# Shaping a minibinder for the Clp protease proteolytic subunit

Our starting design is a helical minibinder of 63 residues, and the prediction cannot say with confidence how it sits on its target, the ATP-dependent Clp protease proteolytic subunit from Pseudomonadota. Every structure and binding effect here, however believable, is computed and has not been measured.

Target sequence: MALHIVHFIGPINHNSASTVRNLCLQALLNGATEIELHMSSEGGNMTAGFALYFFLKSLPVPLTTHNIGSVESVAVVIFLAGQKRYACPGTRFLIHPLHWGFGSLAAADHARVSEWRDCLDFDAERYAKVVLDTTTEAGTPTDIHTNLFGNARIFDADEAVKAGLIHRAVQAQLPPAGTTCHWWN

Starting binder sequence: MSEKDREILRKIVKRKLEEKGGKGFNFDDYEAIADEFRRQTGSDEDNATLFDEIYRLVQELRQ

This is the structural model for those sequences.
């Protein structure tokens, strides 16, 4: 069986999401039968993040995700696409309230404010859905609505296991270069 | 939320926990509980408020 490892460090935007997608597609074209995504990310653009999540869920091979630093905000959603999920000891996950940035417009009317609230609500509910549906067997369930609407929550690796975000805290160990293919941003 | 309404929600959550055999709730479980609560009480509380209360009640009932 052919394991390929995709390495990603950085913010989530349309370019970086496209890069991860392209690396996964290259791995498949080069015979991957299993993909590991080793990642650290502060998050970023919600639209790009969910697009990448749904792409990763569509992969025709098993996906493992491994937190190698910090997995934050929409990067948590991307990470939860992994059928197997690990984190190195000493890493963290961060779930915090969502925000939506405006352009340079100085004012908003009632309709614009309502639209912005609807966008935030939609993203918060789909974020919550990914977390809740992925972590139903957790020993210590996550208070996801408080974390998305009120107070941020940091999980160390042990807390992430208890919350169901990861299956096990384990150091990532890269195989010898001649035994697997590596792809990176 | 009134105490009466909270007791109604508590009963719905308790029944759902029994149906799930003590397993955690997915998003559809939360929505079903919230929808049933709104139907029984006429409440217009949003999901953010109701899901937070459902979470609290699950923690209470599991202890």
């Amino acid at each position: 069986m052919a394991l390929h490892i995709v390495h990603f460090i950085g913010p989530i935007n349309h370019n970086s999401a496209s890069t991860v997608r392209n690396l996964c597609l290259q791995a498949l074209l080069n015979g991957a039968t299993e993909i590991e995504l080793h990642m650290s990310s502060e998050g970023g653009n919600m639209t790009a993040g969910f697009a990448l999540y749904f792409f990763l869920k569509s992969l025709p091979v098993p996906l493992t995700t491994h937190n190698i630093g910090s997995v934050e905000s929409v990067a948590v959603v991307i990470f939860l696409a992994g059928q197997k999920r690990y984190a190195c000891p000493g890493t963290r996950f961060l779930i915090h309230p969502l925000h939506w940035g405006f352009g340079s417009l100085a004012a908003a009317d009632h309709a614009r404010v309502s639209e912005w609230r609807d966008c935030l609500d939609f993203d918060a509910e789909r974020y919550a859905k990914v977390v809740l549906d992925t972590t139903t067997e957790a020993g210590t369930p996550t208070d996801i609505h408080t974390n998305l609407f009120g107070n941020a929550r940091i999980f160390d690796a042990d807390e992430a296991v208890k919350a169901g975000l990861i299956h096990r805290a384990v150091q990532a160990q890269l195989p010898p270069a001649g035994t697997t293919c590596h792809w990176w941003n | 939320m009134s105490e009466k309404d909270r007791e109604i929600l508590r009963k719905i959550v308790k029944r759902k926990l029994e149906e799930k055999g003590g397993k955690g709730f997915n998003f559809d479980d939360y929505e079903a509980i919230a929808d049933e609560f709104r139907r029984q009480t006429g409440s217009d509380e949003d999901n953010a408020t109701l899901f937070d209360e459902i979470y609290r009640l699950v923690q209470e009932l599991r202890q």

Each mutant carries a swap in the binder and is compared with the parent sequence, meaning the best design so far.

## Helix 2, helix 3 and the loop before helix 2

Problem: What does Q59D, in helix 3, do to predicted affinity?

Solution: Predicted affinity falls. The swap shortens the side chain and adds a negative charge, but neither version has a reliable placement on the target, so we cannot trace the loss to a contact.

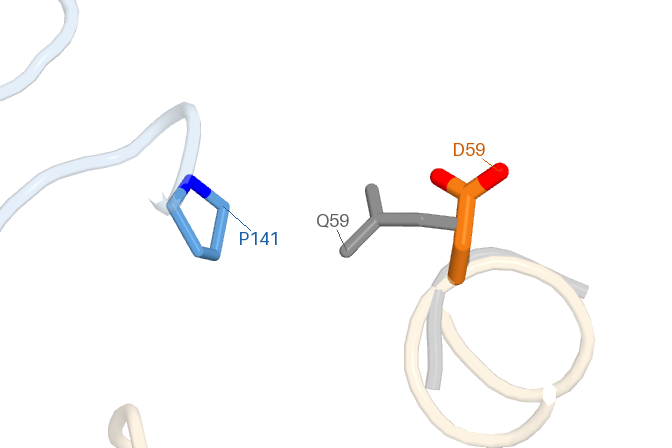
Q59D near target P141, with the old side chain in gray, the new one in orange and the target in blue. These views use one predicted model apiece and draw its polar contacts as dashes; the text follows the consensus of the predictions, so the two can differ.

Problem: How does D28Y, near the start of helix 2, compare with the parent sequence?

Solution: It comes out behind in the prediction. A small acid gives way to a large aromatic ring. With both poses uncertain, we cannot tell whether the lost charge or the added bulk matters.

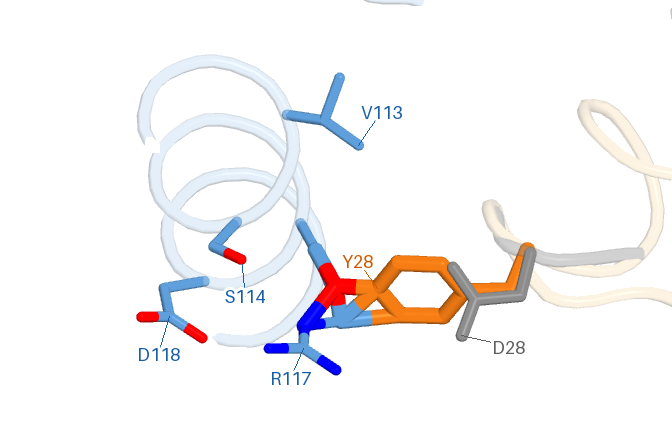
D28Y with target V113, S114, R117 and D118, the old binder superimposed on the new pose.

Problem: Suppose we trade a ring in helix 3 for a flexible chain, with F51M. What follows?

Solution: Computed binding goes down, and the binder keeps F51. Methionine is still hydrophobic, though it lacks the flat face of phenylalanine. Neither design docks convincingly enough to explain the difference.

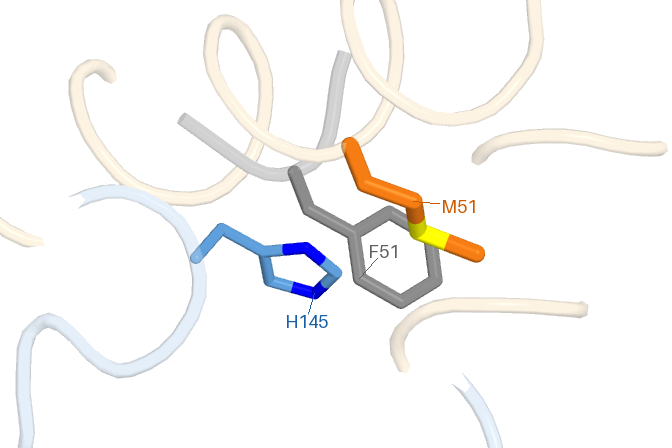
F51M beside target H145.

Problem: And F25I, in the loop leading into helix 2?

Solution: This swap is predicted to be deleterious. Isoleucine branches close to the backbone and might change the shape of the loop, but that is conjecture, since the interface is undefined before and after.

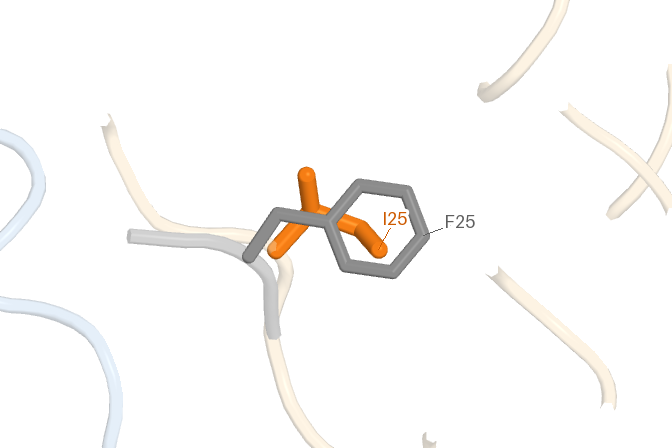
F25I, with no target residue near enough to be drawn.

Problem: Does it matter which base helix 3 carries, as tested by R56K?

Solution: The swap is predicted to be neutral, and the parent sequence stays. Both side chains are long and positive, which may be why so little changes. The binder's position remains unresolved.

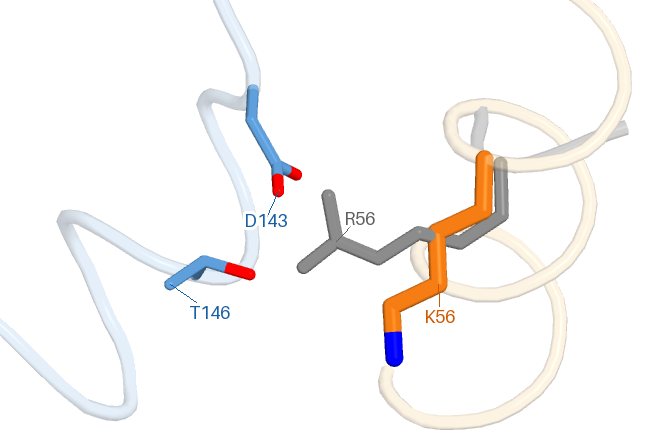
R56K with target D143 and T146.

Problem: What happens when F27R puts a charge at the start of helix 2?

Solution: The mutant comes out behind in the prediction. A hydrophobic ring becomes a flexible, strongly hydrated side chain, and neither version offers dependable contacts to account for the loss.

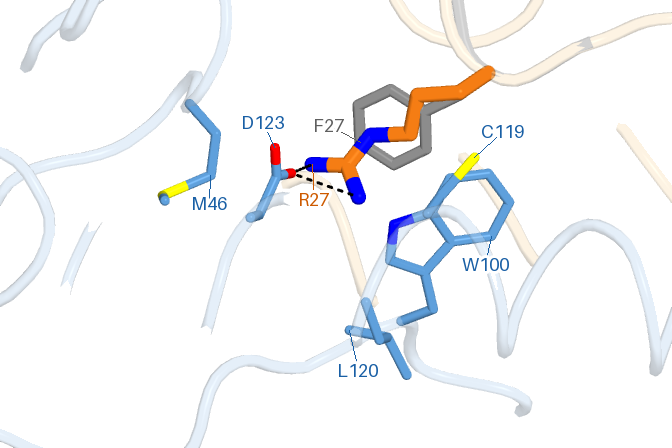
F27R with target M46, W100, C119, L120 and D123, the old binder overlaid on the new pose.

## Along helix 3, and loop position 26

Problem: D52N turns an acid in helix 3 into its amide. Which way does the prediction go?

Solution: Computed binding stays about level, so the swap is not adopted. Asparagine keeps roughly the shape of aspartate without the charge, and the binder lacks a settled site with either.

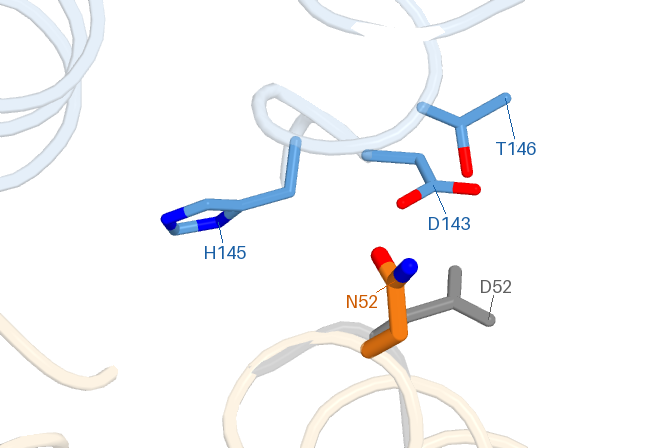
D52N alongside target D143, H145 and T146.

Problem: What about a small polar residue in helix 3, with F51S?

Solution: Predicted affinity falls. Serine gives up a large hydrophobic surface that might serve either the binder's fold or an interface. The poses are too doubtful to distinguish these possibilities.

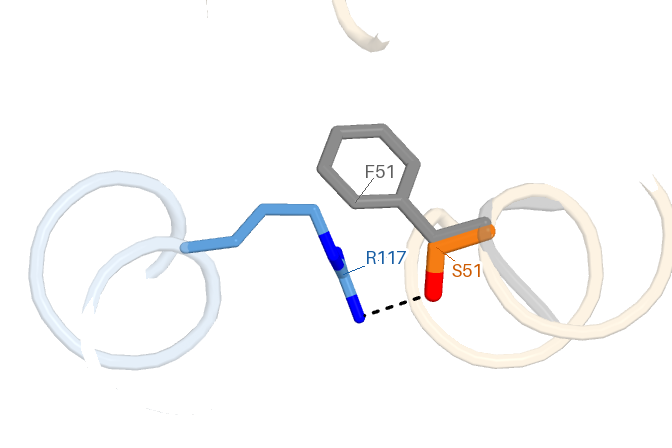
F51S near target R117, with the old binder aligned to the new pose.

Problem: How does the loop respond to N26H?

Solution: Computed binding goes down. Histidine can form hydrogen bonds as asparagine does, but from a bulkier ring. Neither design is placed reliably, so the cause stays open.

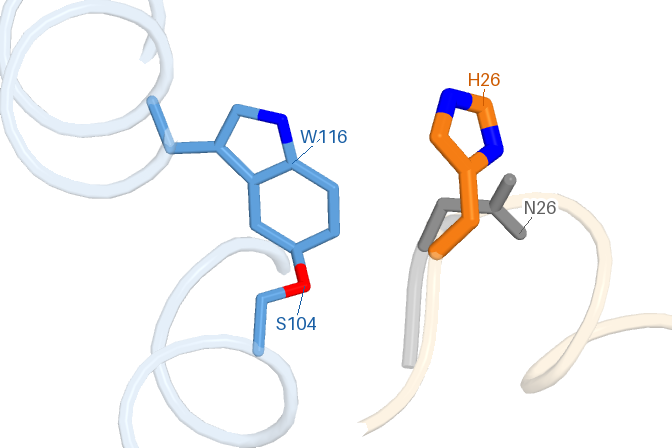
N26H with target S104 and W116, the old binder superimposed on the new pose.

Problem: N47L makes helix 3 more hydrophobic. What is the effect?

Solution: It is predicted to be deleterious. Leucine generally suits a helix, although its side chain cannot form hydrogen bonds. Without a trustworthy complex for either design, we cannot point to a broken bond.

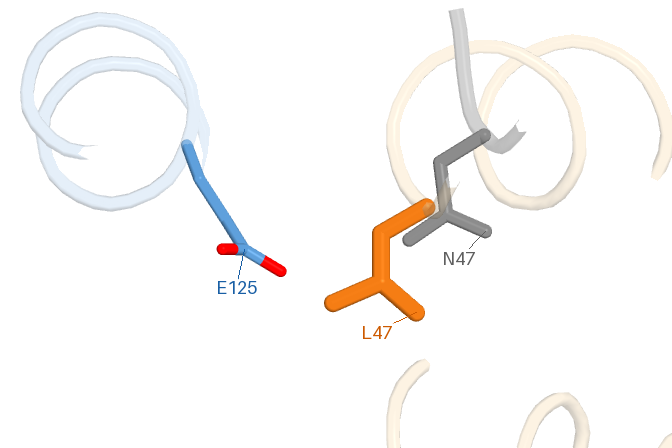
N47L beside target E125.

Problem: Where does R56I, also in helix 3, leave the design?

Solution: It lands behind the parent sequence in the prediction. Lysine is tolerated here and isoleucine is not, which suggests that a positive charge or a long, flexible chain is useful. Both poses are uncertain, so no contact confirms this.

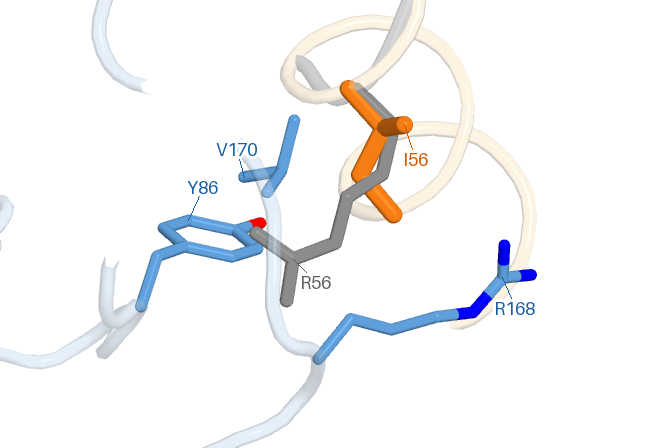
R56I with target Y86, R168 and V170, the old binder overlaid on the new pose.

## The start of helix 2

Problem: What do you expect from D28S, which puts a small hydroxyl side chain in place of an acid?

Solution: Predicted affinity drops. Serine and tyrosine differ greatly in size, yet both lose to aspartate, so the missing negative charge is a plausible common cause. The binder still has no well-defined placement.

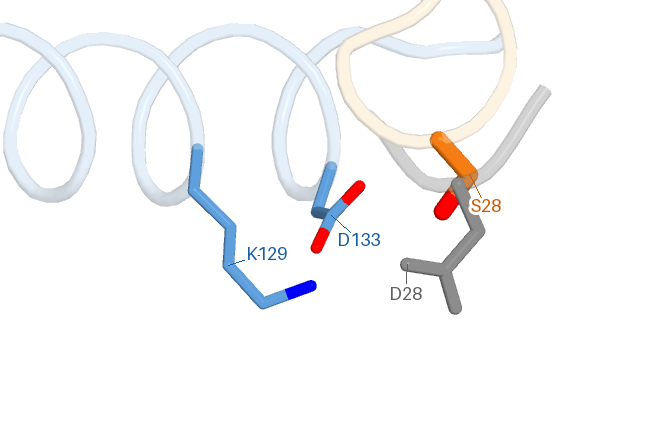
D28S with target K129 and D133.

Problem: And what do you expect from F27Y, which adds a hydroxyl to a ring?

Solution: Predicted affinity rises, and this mutant becomes the parent sequence. With F27 the binder has no reliable pose, whereas with Y27 it takes up a defined site. The tyrosine lies against target A128, K129 and L132 and hydrogen bonds to target E125, while its backbone hydrogen bonds to target D133.

Tyrosine seems to suit this target helix because alanine, leucine and the carbon stem of lysine offer a nonpolar bed, with a glutamate nearby to accept a hydrogen bond. Phenylalanine lacks the donor, and arginine has donors but no aromatic ring, so this reading fits both.

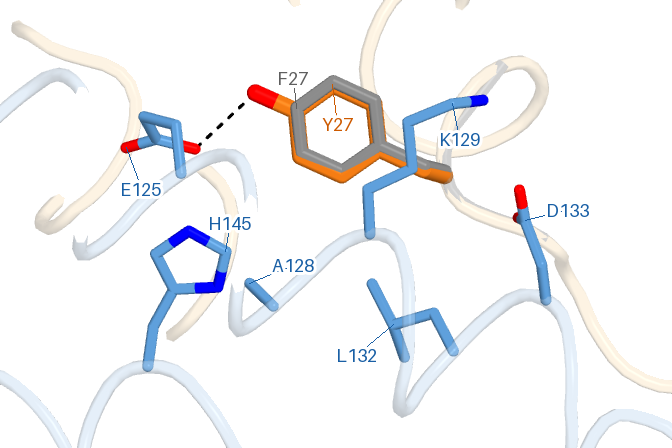
F27Y among target E125, A128, K129, L132, D133 and H145.

## Positions facing the target's loop

Problem: How does the F27Y parent sequence fare with Y55D in helix 3?

Solution: Computed binding goes down sharply, and the swap is discarded. Binder Y55 rests against target P141, T142 and D143 and hydrogen bonds to the backbone of P141. With D55, the prediction no longer places the binder reliably. Aspartate is probably too short to cover that loop, and its charge may also be repelled by target D143.

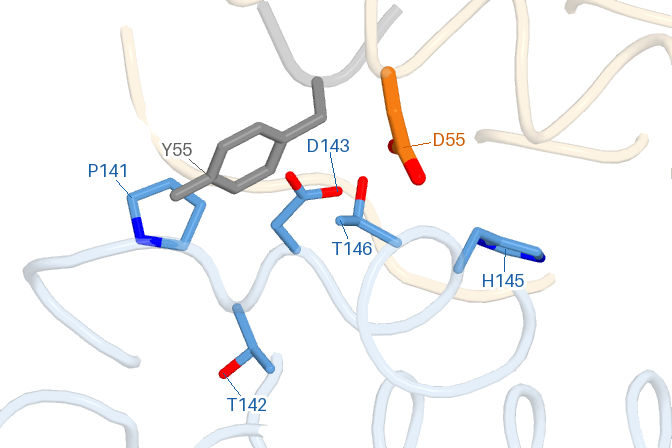
Y55D with target P141, T142, D143, H145 and T146.

Problem: G24Q gives a glycine in the binder's loop a side chain. What comes of it?

Solution: The mutant comes out behind in the prediction, so G24 stays. In the parent sequence, the backbone of G24 hydrogen bonds to the backbone of target T136, and with glutamine the whole pose becomes uncertain. Glycine allows close approaches and backbone angles that other residues resist, and the contact may depend on that freedom.

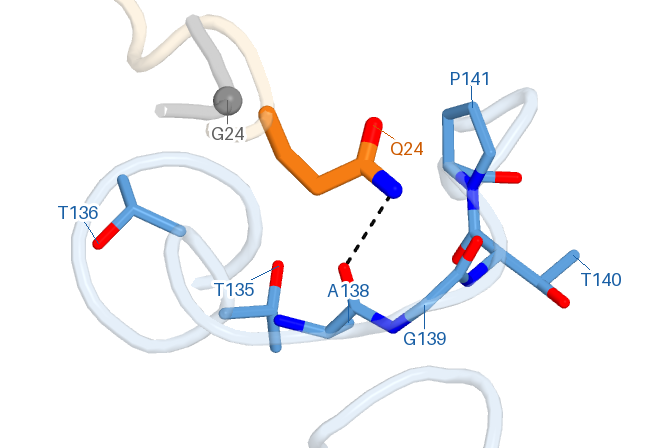
G24Q with target T135, T136, A138, G139, T140 and P141.

## The middle of helix 3

Problem: What does D52S do in the parent sequence carrying F27Y?

Solution: Predicted affinity rises by a large margin, and the swap is carried forward. Binder D52 hydrogen bonds to target T146 but sits close to another negative charge, target D143. S52 keeps the bond to T146 without the charge, so relief of repulsion is a likely explanation.

Recall that D52N also removes the charge and is predicted to be neutral. That mutant lacks Y27 and a defined pose, so there may be little repulsion for it to relieve. Serine's smaller size could matter too, and these mutants do not separate the two ideas.

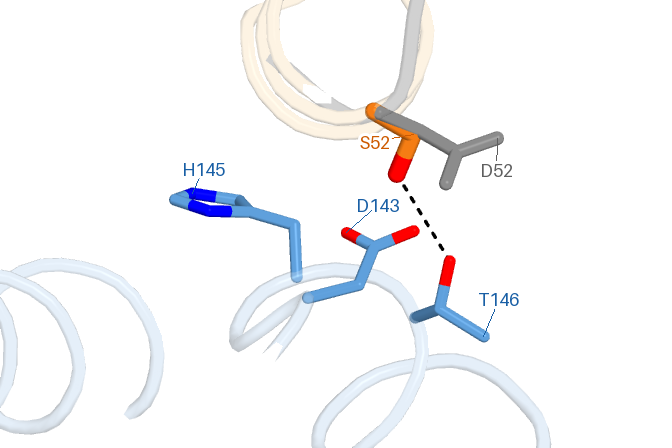
D52S alongside target D143, H145 and T146.

Problem: With F27Y+D52S as the parent sequence, what is the result of F51M?

Solution: It is predicted to be beneficial, and it is kept. M51 leans on target H145 just as F51 does, so that contact alone does not explain the gain. New hydrogen bonds appear elsewhere: from the backbone of binder G24 to target E137, from binder N47 to target E125, and from binder S52 to target D143.

The flexible methionine may let the whole binder settle more snugly. The same swap lowers computed binding in the starting design, so its value depends on the sequence around it.

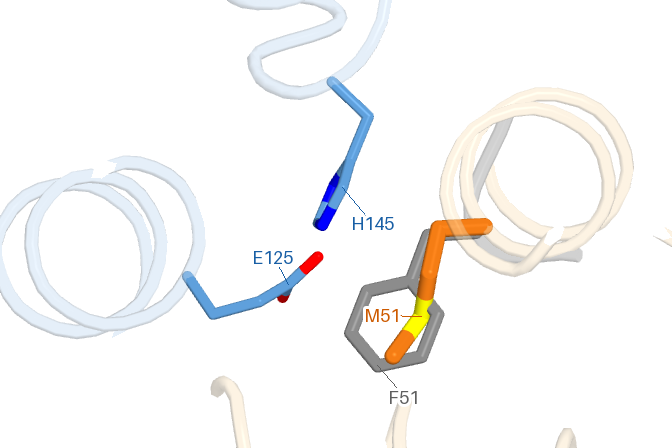
F51M with target E125 and H145.

## The whole interface

The best design overall is F27Y+F51M+D52S. It comes out far ahead of the start in the prediction, and its interface is modelled with confidence.

Final binder sequence: MSEKDREILRKIVKRKLEEKGGKGFNYDDYEAIADEFRRQTGSDEDNATLMSEIYRLVQELRQ

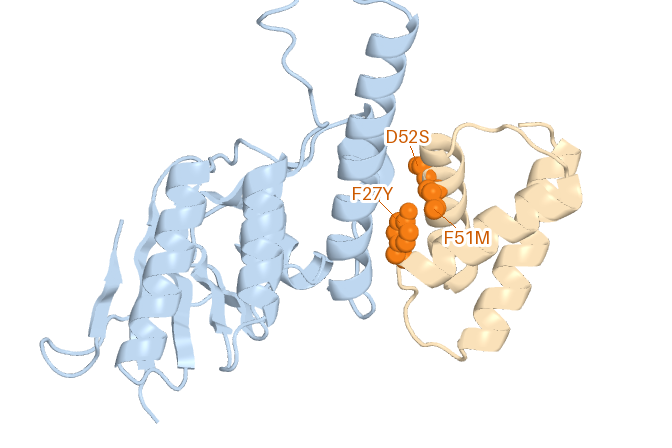
The final complex, with the target in pale blue, the binder in pale orange and the side chains that differ from the start as orange spheres.

What, then, does this target want from a binder? Along the target helix from E125 to D133, the predictions favor a tyrosine at binder position 27, combining a ring for the nonpolar patch with a hydrogen bond to E125. Around it, binder Y30 touches target L132, binder N26 touches target D133, and binder N47 also bonds to target E125. Binder D28 forms a salt bridge with target K129, which argues for an acid there.

Along the target stretch from P141 to F149, the predictions favor a tyrosine at binder position 55 to cover the loop and bond to its backbone. They favor a small, uncharged hydrogen-bonding residue at 52, facing target D143 and T146, and, once Y27 and S52 are present, methionine at 51 against target H145. Binder A48 and Q59 flank this patch, meeting target F149 and P141 respectively. In the binder's loop, glycine is preferred at 24, where the backbone makes the contact.

The predictions advise against acids at binder positions 52 and 55, near target D143, and against giving up either the Y27 or the Y55 side chain or adding bulk at G24. They also lean toward keeping F25, N26, D28, N47, Q59 and a base at 56, though that evidence is weaker because it comes from designs without a settled pose. As F51M shows, a swap rejected at that stage can deserve another look once the interface is defined.